# Tuning an antibody Fv against a Bacteroidota S4 domain protein

The target is an RNA-binding S4 domain-containing protein from Bacteroidota, or possibly one domain of it. Its site combines helices and loops, with small nonpolar side chains lying among basic and acidic ones.

Target sequence: MDKLRVDKWLWSVRIFKTRTLATNNCKKGNIKINGEKAKASANISVGDEIGVHKNGFNLVFKVQKLIAKRVGAPLAVECYEDHTSEEELNKFNDWFIGKARPEIREKGAGRPTKKERRTLEDFKDGFID

Starting Fv: VH: EVQLVQSGAEVKKPGSSVKVSCKASGGTLSLYEVSWVRQAPGQGLEWMGVILASAGLKNYAQKFQGRVTITADESTSTAYMELSSLRSEDTAVYYCARTSEETEDYFFEYWGQGTLVTVSS VL: NFMLTQPHSVSESPGKTVTISCTRSSGNIGNYFVQWYQQRPGSAPTTVIYEDSKRLSGVPDRFSGSIDSSSNSASLTISGLKTEDEADYYCQSYSLGDKDDVFGGGTKLTVL

Folding the sequences together gives this model.
């Protein structure tokens, strides 16, 4: 397989919970392929960078594998690399401190800890809903 | 319609390895996700890892990373789980499970009968 | 990783309704699908509910699944309880970004 619709891929690798959510986010202009807004039917290839925008955050996933059927989460993570910029990660870190429990994280701690990164991954999943 | 038939019970010494097989009777196993799930006596289910052989994808639970190897033989429709450096707490029934093919569905639709592995010191 | 917490056991009389909870320790449970499996003594598990609330073909409609985002939990509800429903029940879910599927600890249902 050398190409696949972006909306189907986003659903197949569980970036969106349902196919309809994936298609609708493309229609809303929330999805980019290599920096350009994409139609739901736009094709992608291995190596493309898929931008997902929601709630002021810009997530980026580099395509590692095209797969046309929905796979379980443990396999989905092997189909992409998270290429979200450190700027976006720091922006999320500031949001996380202000929203969840600001007194838990000391100011000036720098990069997220492993526990905070797991919370970040759960937050990114929430963008899909 | 599909049956998953697993290899027989095994008794192992601590420090050894075990390789459990899981053969599909009614289809091509490599086109489906096959997970391995274990259950210690009187305990709950614990996911170990998964393979999708046709796509060349596999992953393992963090707890078992480095000790478990999951493989598949497409010509015989058989999946394998090998667990190394066995300890007494690895005594369990080991299940293989195949996922559904239905759109938007992810669940373990077919389960093997289970293979008891006893690790005795 | 996250945990799914279930009560260790529940019991109820035939004809009554029982609810088995499954509480997620981190991440919003509504962002991921939840499955429910039934395991009778000496047998492999079988699927009852998938994708939060869908019944597998052949499962009686007295089995239902639901999600409560406010308590971050899923529930399996069995109405019109029958003695054949006596089994262990496991919820299962996942996180995107983690490599693991996770089962709840299991709930033994006794029908008295």
């Amino acid at each position: 397989m050398d190409k696949l619709r972006v909306d189907k891929w986003l659903w197949s690798v569980r970036i969106f919970k349902t196919r309809t959510l994936a298609t609708n986010n493309c229609k809303k202009g929330n999805i980019k392929i290599n920096g350009e807004k994409a139609k739901a039917s736009a094709n992608i290839s291995v190596g493309d960078e898929i931008g997902v925008h929601k709630n002021g955050f810009n997530l980026v996933f580099k395509v590692q594998k095209l797969i046309a059927k929905r796979v379980g989460a443990p396999l989905a993570v092997e189909c992409y690399e998270d290429h979200t910029s450190e700027e976006e990660l720091n922006k999320f870190n500031d949001w996380f401190i202000g929203k969840a429990r600001p007194e838990i994280r000391e100011k000036g701690a720098g990069r997220p800890t492993k526990k905070e990164r797991r919370t970040l991954e759960d937050f990114k999943d929430g963008f899909i809903d | 319609e599909v049956q998953l038939v697993q290899s027989g019970a095994e008794v192992k010494k601590p420090g050894s390895s075990v390789k459990v097989s899981c053969k599909a009777s009614g289809g091509t196993l490599s086109l489906y996700e096959v997970s391995w799930v274990r259950q210690a006596p009187g305990q709950g289910l614990e996911w170990m890892g998964v393979i999708l052989a046709s796509a060349g994808l596999k992953n393992y639970a963090q707890k078992f990373q480095g000790r478990v190897t999951i493989t598949a033989d497409e010509s015989t429709s058989t999946a394998y789980m090998e667990l190394s450096s066995l300890r007494s707490e690895d005594t369990a029934v080991y299940y293989c499970a195949r996922t559904s093919e239905e759109t938007e569905d992810y669940f373990f639709e077919y389960w093997g009968q289970g293979t008891l592995v006893t690790v005795s010191s | 990783n996250f945990m799914l917490t279930q009560p260790h056991s529940v019991s109820e009389s035939p004809g009554k309704t029982v609810t088995i909870s499954c509480t997620r320790s981190s991440g919003n449970i509504g962002n991921y699908f939840v499955q429910w499996y039934q395991q009778r003594p000496g047998s492999a598990p079988t699927t009852v509910i998938y994708e939060d609330s869908k019944r597998l073909s052949g499962v009686p409609d007295r089995f239902s699944g639901s999600i409560d985002s406010s308590s971050n939990s899923a529930s399996l509800t069995i109405s019109g309880l029958k003695t054949e429903d006596e089994a262990d029940y496991y919820c299962q879910s996942y996180s995107l970004g983690d490599k693991d599927d996770v089962f709840g600890g299991g709930t033994k249902l006794t029908v008295l």

Numbering is sequential along each chain. Binder residues carry the prefix VH or VL, and unprefixed residues belong to the target. Every structure and outcome here is a computed prediction, with nothing measured in a laboratory.

At the start, the VH domain covers the stretch from Val71 to Glu78, while the VL domain meets Arg14, Lys17, Ala73, Pro74 and Asp125. Each mutant is made from, and compared with, the best design so far, called the parent.

1. Problem: Following VH Leu57→Ile + VH Lys58→Ser in CDR-H2, how does the binder compare with the parent? Solution: It is predicted to bind worse. VH Ile57 still rests against Lys65 and Leu75, and VH position 58 hardly reaches the target with either side chain. VH Leu52, however, loses its contact with Leu75. Disturbed packing there may outweigh a new salt bridge from VL Lys99 to Glu78, though neither replacement can be blamed alone.

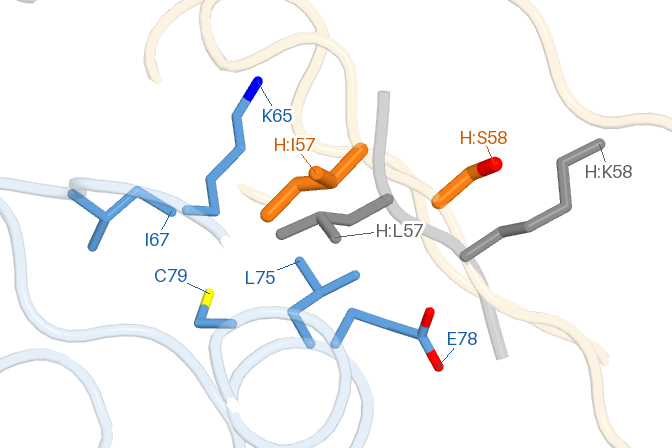
VH Leu57→Ile + VH Lys58→Ser near Lys65, Leu75 and Glu78, with old side chains gray, new ones orange and target residues blue. Each close-up shows one of several predicted models, with close polar atoms joined by dashes; a bond that most other predictions lack is treated as absent in the text.

2. Problem: Would VH Leu52→Gln + VL Phe33→Tyr, in CDR-H2 and CDR-L1, be preferred over the parent? Solution: No, the parent is predicted to bind better. VL Tyr33 lies against Lys17 as the phenylalanine does, but the polar VH Gln52 largely lets go of Leu75. That lost nonpolar contact is the likelier cost, even with VH Leu57 now reaching Cys79.

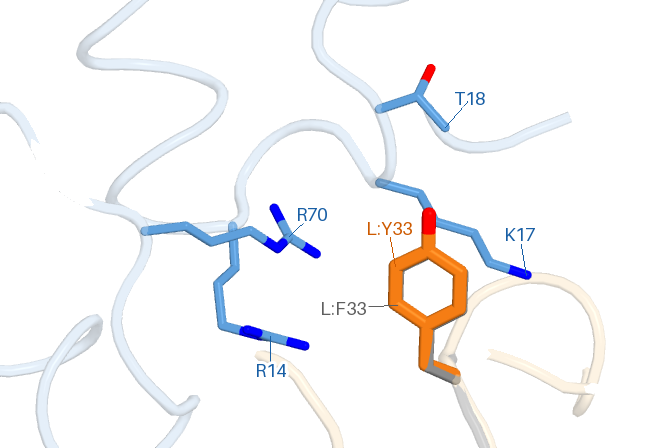
VL Phe33→Tyr beside Arg14, Lys17, Thr18 and Arg70.

3. Problem: What is the verdict on VH Leu57→Trp + VL Phe33→His? Solution: Strongly unfavourable, with much weaker predicted binding. In the parent, VH Leu57 fits against Lys65 and Leu75, and VL Phe33 against Lys17. The mutant cannot be placed reliably on the target, so its contacts are unknown. Tryptophan may be too bulky, but the histidine could also contribute.

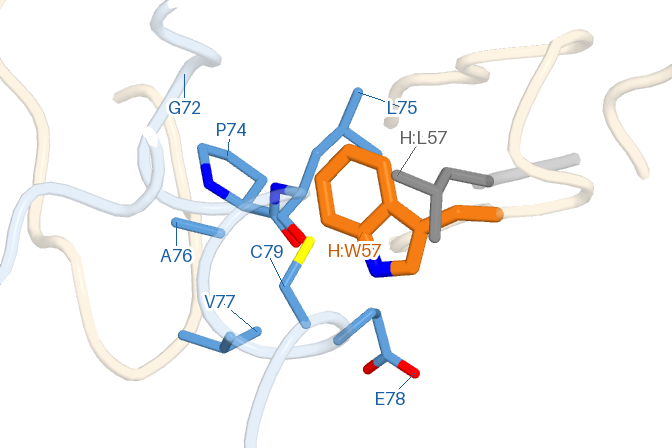
VH Leu57→Trp, laid onto the parent's pose, near Pro74, Leu75, Glu78 and Cys79.

4. Problem: After VL Tyr32→Arg in CDR-L1, how does binding compare? Solution: It is predicted to be comparable. The tyrosine touches Asp125 and hydrogen-bonds to it. The arginine stays against that residue, forming a salt bridge and a hydrogen bond to its backbone. One way of holding Asp125 seems to substitute for another, and the parent stays.

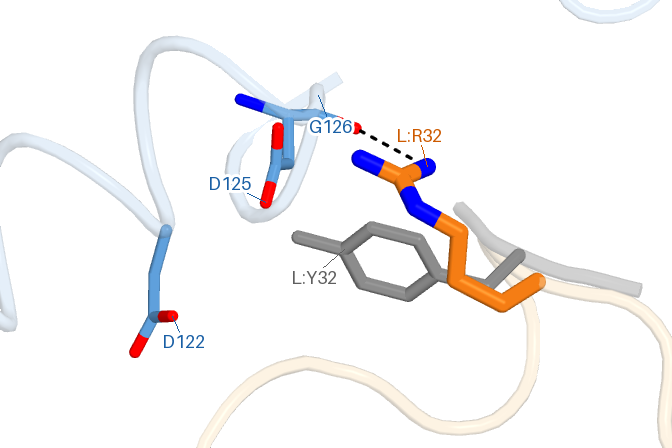
VL Tyr32→Arg with Asp122, Asp125 and Gly126.

5. Problem: Would VL Gly27→His in CDR-L1 be preferred for engaging the target? Solution: No, neither design is predicted to bind better. The glycine only grazes Asp122, whereas the histidine hydrogen-bonds to its backbone and leans on both Asp122 and Gly126. Contacts added at this edge of the site apparently count for little.

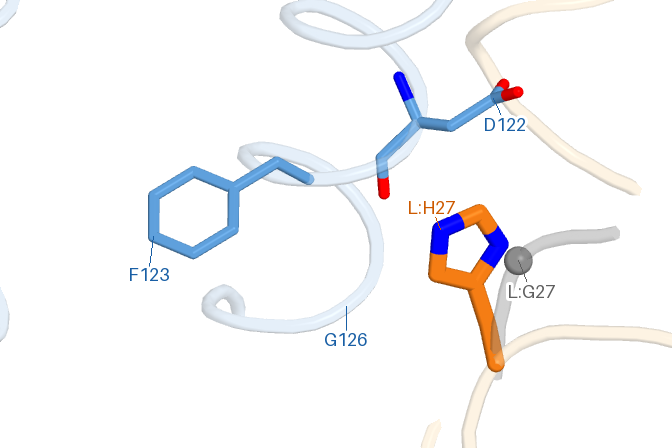
VL Gly27→His with Asp122, Phe123 and Gly126.

6. Problem: What is the verdict on VL Asp98→Lys + VL Asp101→Trp in CDR-L3? Solution: Neutral, with predicted binding unchanged. VL position 98 goes from marginal contact to no lasting contact, and VL Trp101 takes the aspartate's place against Pro74. Elsewhere, VL Arg24 gains a salt bridge to Asp125, while hydrogen bonds to Glu78 and Lys17 disappear. The gains and losses may cancel.

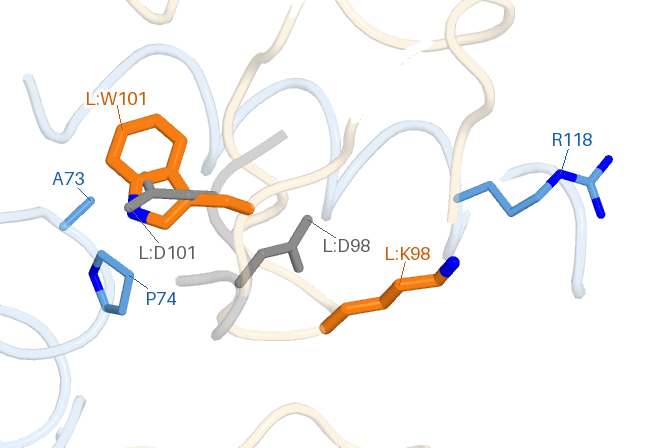
VL Asp98→Lys + VL Asp101→Trp near Ala73, Pro74 and Arg118.

7. Problem: With VL Ser26→Tyr + VL Gly27→Val in CDR-L1, how does the mutant compare with the parent? Solution: Modelled binding is about the same. Both original residues merely brush Asp122. Now the tyrosine reaches Lys115 and the valine sits on Asp122, but Lys17 loses its salt bridge to VL Asp52 and its hydrogen bond to VL Gly30. Added bulk here seems only to redistribute contacts.

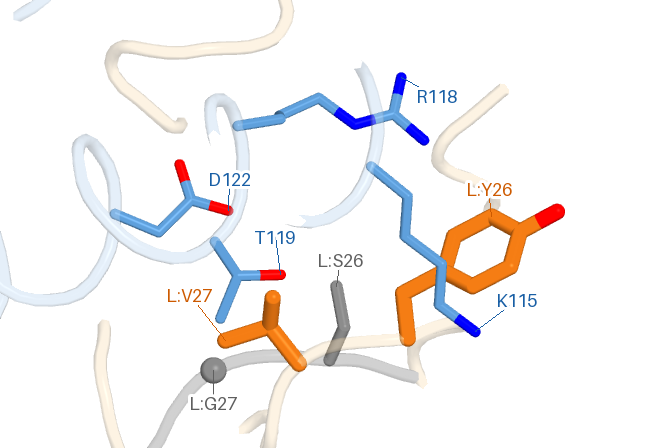
VL Ser26→Tyr + VL Gly27→Val near Lys115, Arg118 and Asp122.

8. Problem: Would VL Leu96→Asn in CDR-L3 be preferred over the parent? Solution: No, the prediction favors neither. The leucine rests on Arg14, while the asparagine hydrogen-bonds to the Arg14 backbone and to Asp125. A polar group must shed water to form such bonds, which may explain the even exchange.

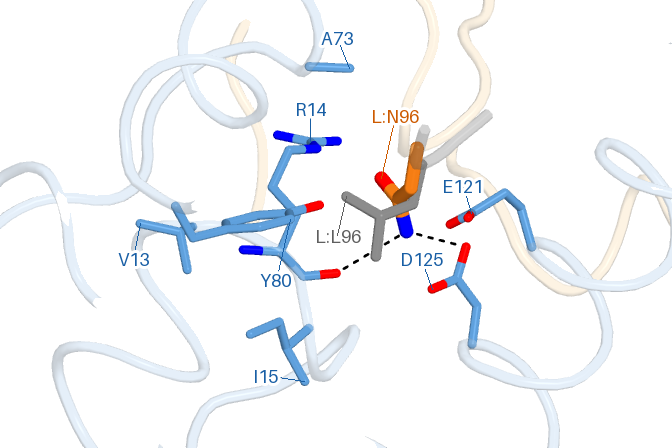
VL Leu96→Asn among Val13, Arg14, Tyr80 and Asp125.

9. Problem: What is the verdict on VL Leu96→Val? Solution: Neutral, with computed binding much as before. The shorter side chain touches Asp125 instead of Arg14. The links from VH Asn59 to Glu78 and from VL Asp52 to Lys17 also lapse, suggesting that neither is indispensable.

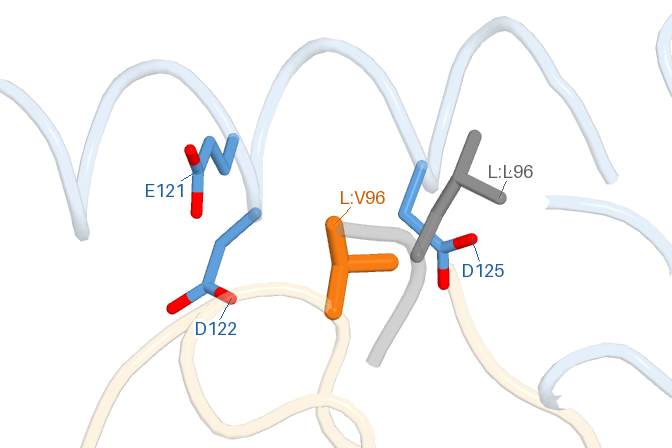
VL Leu96→Val near Glu121, Asp122 and Asp125, with the parent laid onto the mutant's pose.

10. Problem: Following VH Leu57→Phe, how does the binder compare with the parent? Solution: It is predicted to bind far worse. The leucine nestles against Lys65 and Leu75, whereas the mutant has no dependable placement from which to read contacts. This replacement comes alone, so the loss is its own. Together with mutant 3, it suggests that a rigid aromatic ring fits this spot poorly.

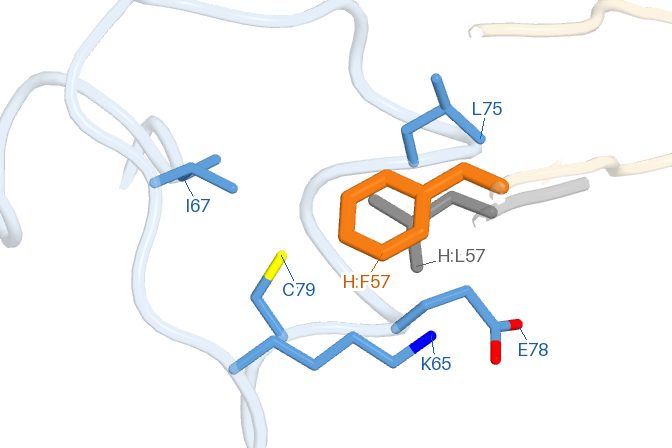
VH Leu57→Phe with Lys65, Ile67, Leu75 and Cys79.

11. Problem: Would VH Glu33→Asp + VL Gly27→Ser, in CDR-H1 and CDR-L1, be preferred? Solution: No, the parent is expected to bind better. VH Asp33 keeps the hydrogen bond to the Gly72 backbone and the contact with Leu75 but, being one methylene shorter, no longer meets Val71. VL Ser27 scarcely touches the target. Other replacements at VL position 27 are tolerated, making the shortened acid the more plausible cause.

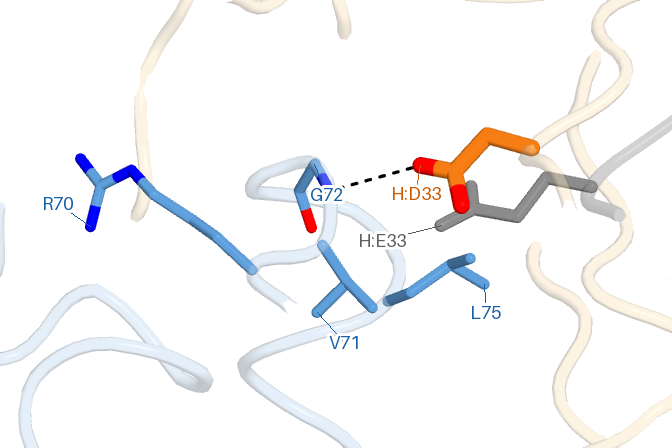
VH Glu33→Asp beside Val71, Gly72 and Leu75.

12. Problem: What is the verdict on VL Asp101→Ile in CDR-L3? Solution: Favourable, as predicted binding improves. Both side chains lie against Pro74, but isoleucine offers the proline ring a hydrocarbon surface in place of a charge that is probably costly to bury. Tryptophan brings no gain in mutant 6, so size and shape may matter too, although its companion replacement clouds the comparison. This mutant becomes the parent.

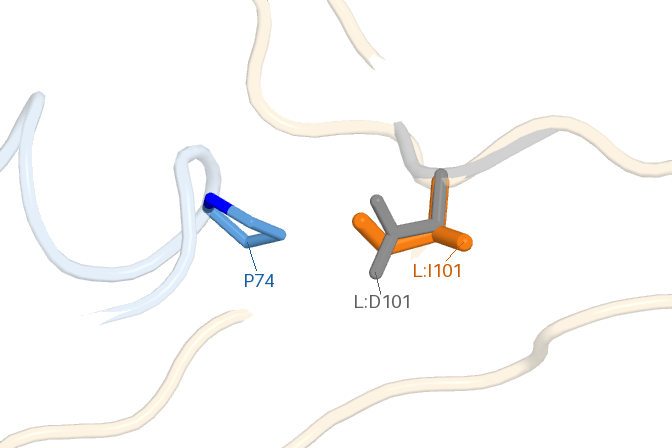
VL Asp101→Ile against Pro74.

13. Problem: After VL Tyr32→Asp + VL Leu96→Ile, how does binding compare with the new parent's? Solution: It is predicted to be better. VL position 32 gives up its hydrogen bond to Asp125 and forms salt bridges with Arg14 and Arg70. VL position 96, which touches Ile128 in this parent, now meets Ile15 and Asp125 and hydrogen-bonds to the latter through its own backbone. Pairing an acid with the arginines is a plausible explanation, but the credit cannot be divided. Both replacements are carried forward.

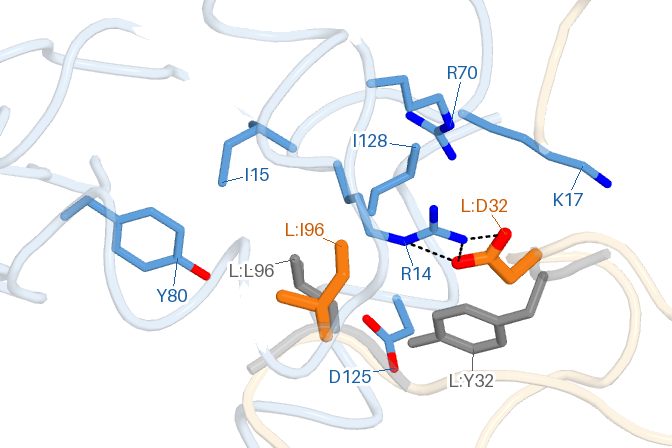
VL Tyr32→Asp + VL Leu96→Ile among Arg14, Ile15, Arg70, Asp125 and Ile128.

14. Problem: Would VL Tyr94→Glu in CDR-L3 be preferred over the parent? Solution: Yes, it is predicted to bind better. The tyrosine lies against Arg14 and Ala73. The glutamate still touches Ala73, hydrogen-bonds to its backbone and forms a salt bridge with Arg14, which loses its pairing with VH Asp105. VL Ile96 also settles onto Ala73 and Val77. An acid of this length appears well suited to engage both the arginine and the nearby backbone, and this mutant becomes the parent.

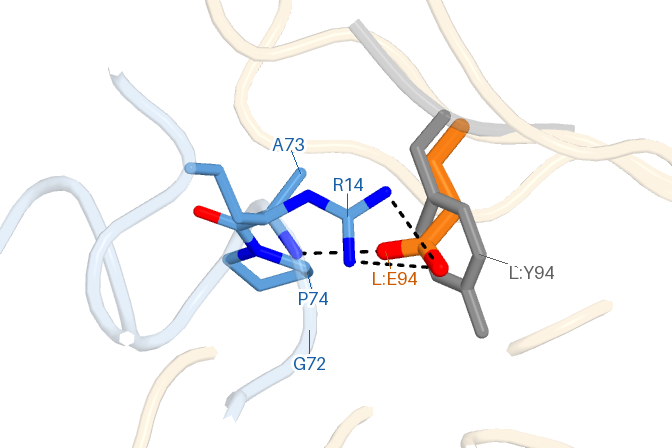
VL Tyr94→Glu with Arg14, Gly72, Ala73 and Pro74.

15. Problem: What is the verdict on VH Tyr106→His in CDR-H3? Solution: Neutral, with no clear change in predicted binding. The smaller ring keeps the tyrosine's contact with Gly72 but loses Val71. Nearby, VH Glu104 gains hydrogen bonds to Trp11 and contact with Thr18, which may compensate. The tyrosine is retained.

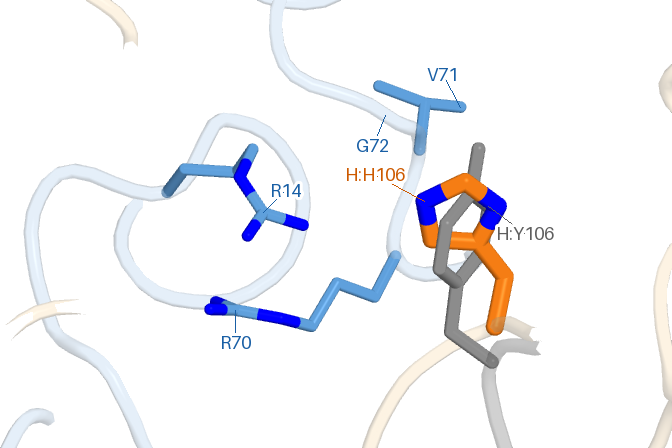
VH Tyr106→His near Arg70, Val71 and Gly72.

16. Problem: Following VL Ile96→Gln, how does the binder compare with the parent? Solution: It is expected to bind comparably. The glutamine preserves the contacts with Arg14, Ala73 and Val77, and adds hydrogen bonds to Arg14, Tyr80 and the Val13 backbone. As with asparagine in mutant 8, the extra bonds may only repay the cost of taking an amide out of water.

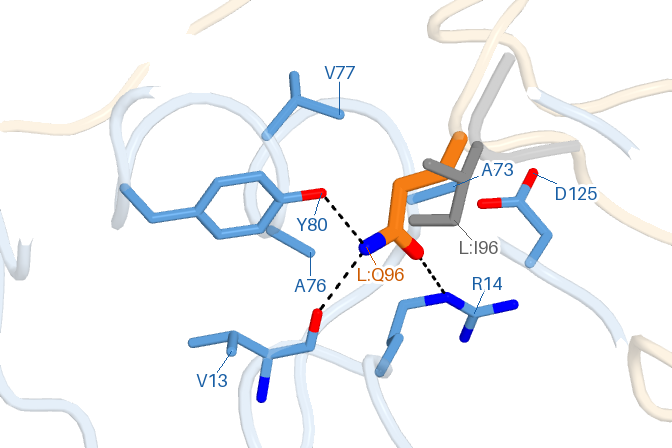
VL Ile96→Gln among Val13, Arg14, Ala73, Val77 and Tyr80.

17. Problem: Would VL Asp32→Pro + VL Glu94→Asp be preferred for engaging the target? Solution: No, the parent is predicted to bind far better. VL Asp94 retains the salt bridge to Arg14 and the hydrogen bond to the Ala73 backbone. VL Pro32 removes a like-charge approach to Asp125, but forfeits that position's salt bridge to Arg14 and touches Asp129 instead, while VL Asn31 loses contact with Asp125. The missing charge and a reshaped CDR-L1 could explain the drop, though the shorter acid may share the blame.

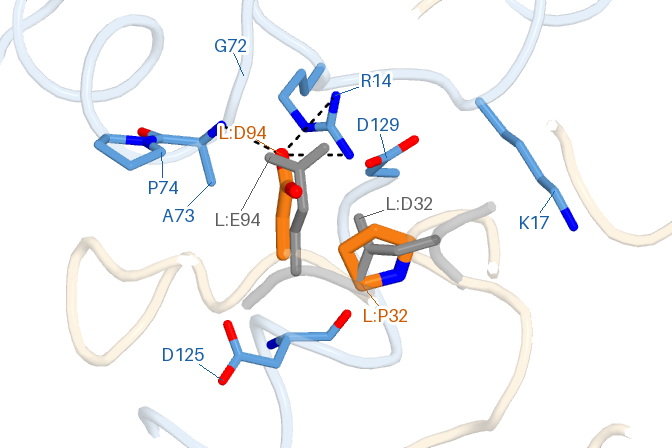
VL Asp32→Pro + VL Glu94→Asp near Arg14, Ala73, Asp125 and Asp129.

The best design overall is mutant 14, which carries VL Tyr32→Asp + VL Tyr94→Glu + VL Leu96→Ile + VL Asp101→Ile with VH unchanged. It is predicted to bind far better than the starting Fv, and its interface is modelled with confidence.

Final Fv: VH: EVQLVQSGAEVKKPGSSVKVSCKASGGTLSLYEVSWVRQAPGQGLEWMGVILASAGLKNYAQKFQGRVTITADESTSTAYMELSSLRSEDTAVYYCARTSEETEDYFFEYWGQGTLVTVSS VL: NFMLTQPHSVSESPGKTVTISCTRSSGNIGNDFVQWYQQRPGSAPTTVIYEDSKRLSGVPDRFSGSIDSSSNSASLTISGLKTEDEADYYCQSESIGDKDIVFGGGTKLTVL

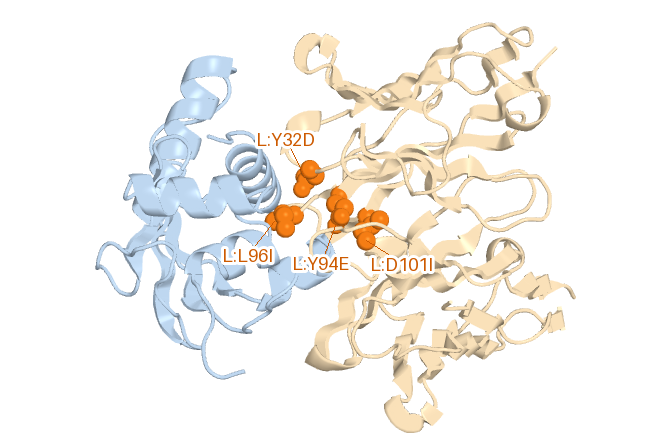
The final complex, with the target pale blue, the binder pale orange and the side chains that differ from the start as orange spheres.

Against this target, the predictions favor aliphatic side chains around Pro74 and Leu75: isoleucine at VL 101 and leucines at VH 52 and VH 57, alongside the untested VH Trp47 and VH Val50. They also favor glutamate at VH 33, which is long enough to cover Val71 while bonding to the Gly72 backbone. Facing Arg14 they favor acids, with glutamate at VL 94 supported on its own and aspartate at VL 32 supported only through paired replacements.

VL 96 accepts both aliphatic and amide side chains, VH 106 accepts histidine as well as tyrosine, and extra bulk at VL 26 and VL 27 offers no predicted advantage. The clearest thing to avoid is an aromatic ring at VH 57. With less certainty, since each comes with a second replacement, the predictions also disfavor isoleucine at VH 57, glutamine at VH 52, proline at VL 32 and shortening the glutamate at VH 33 or VL 94.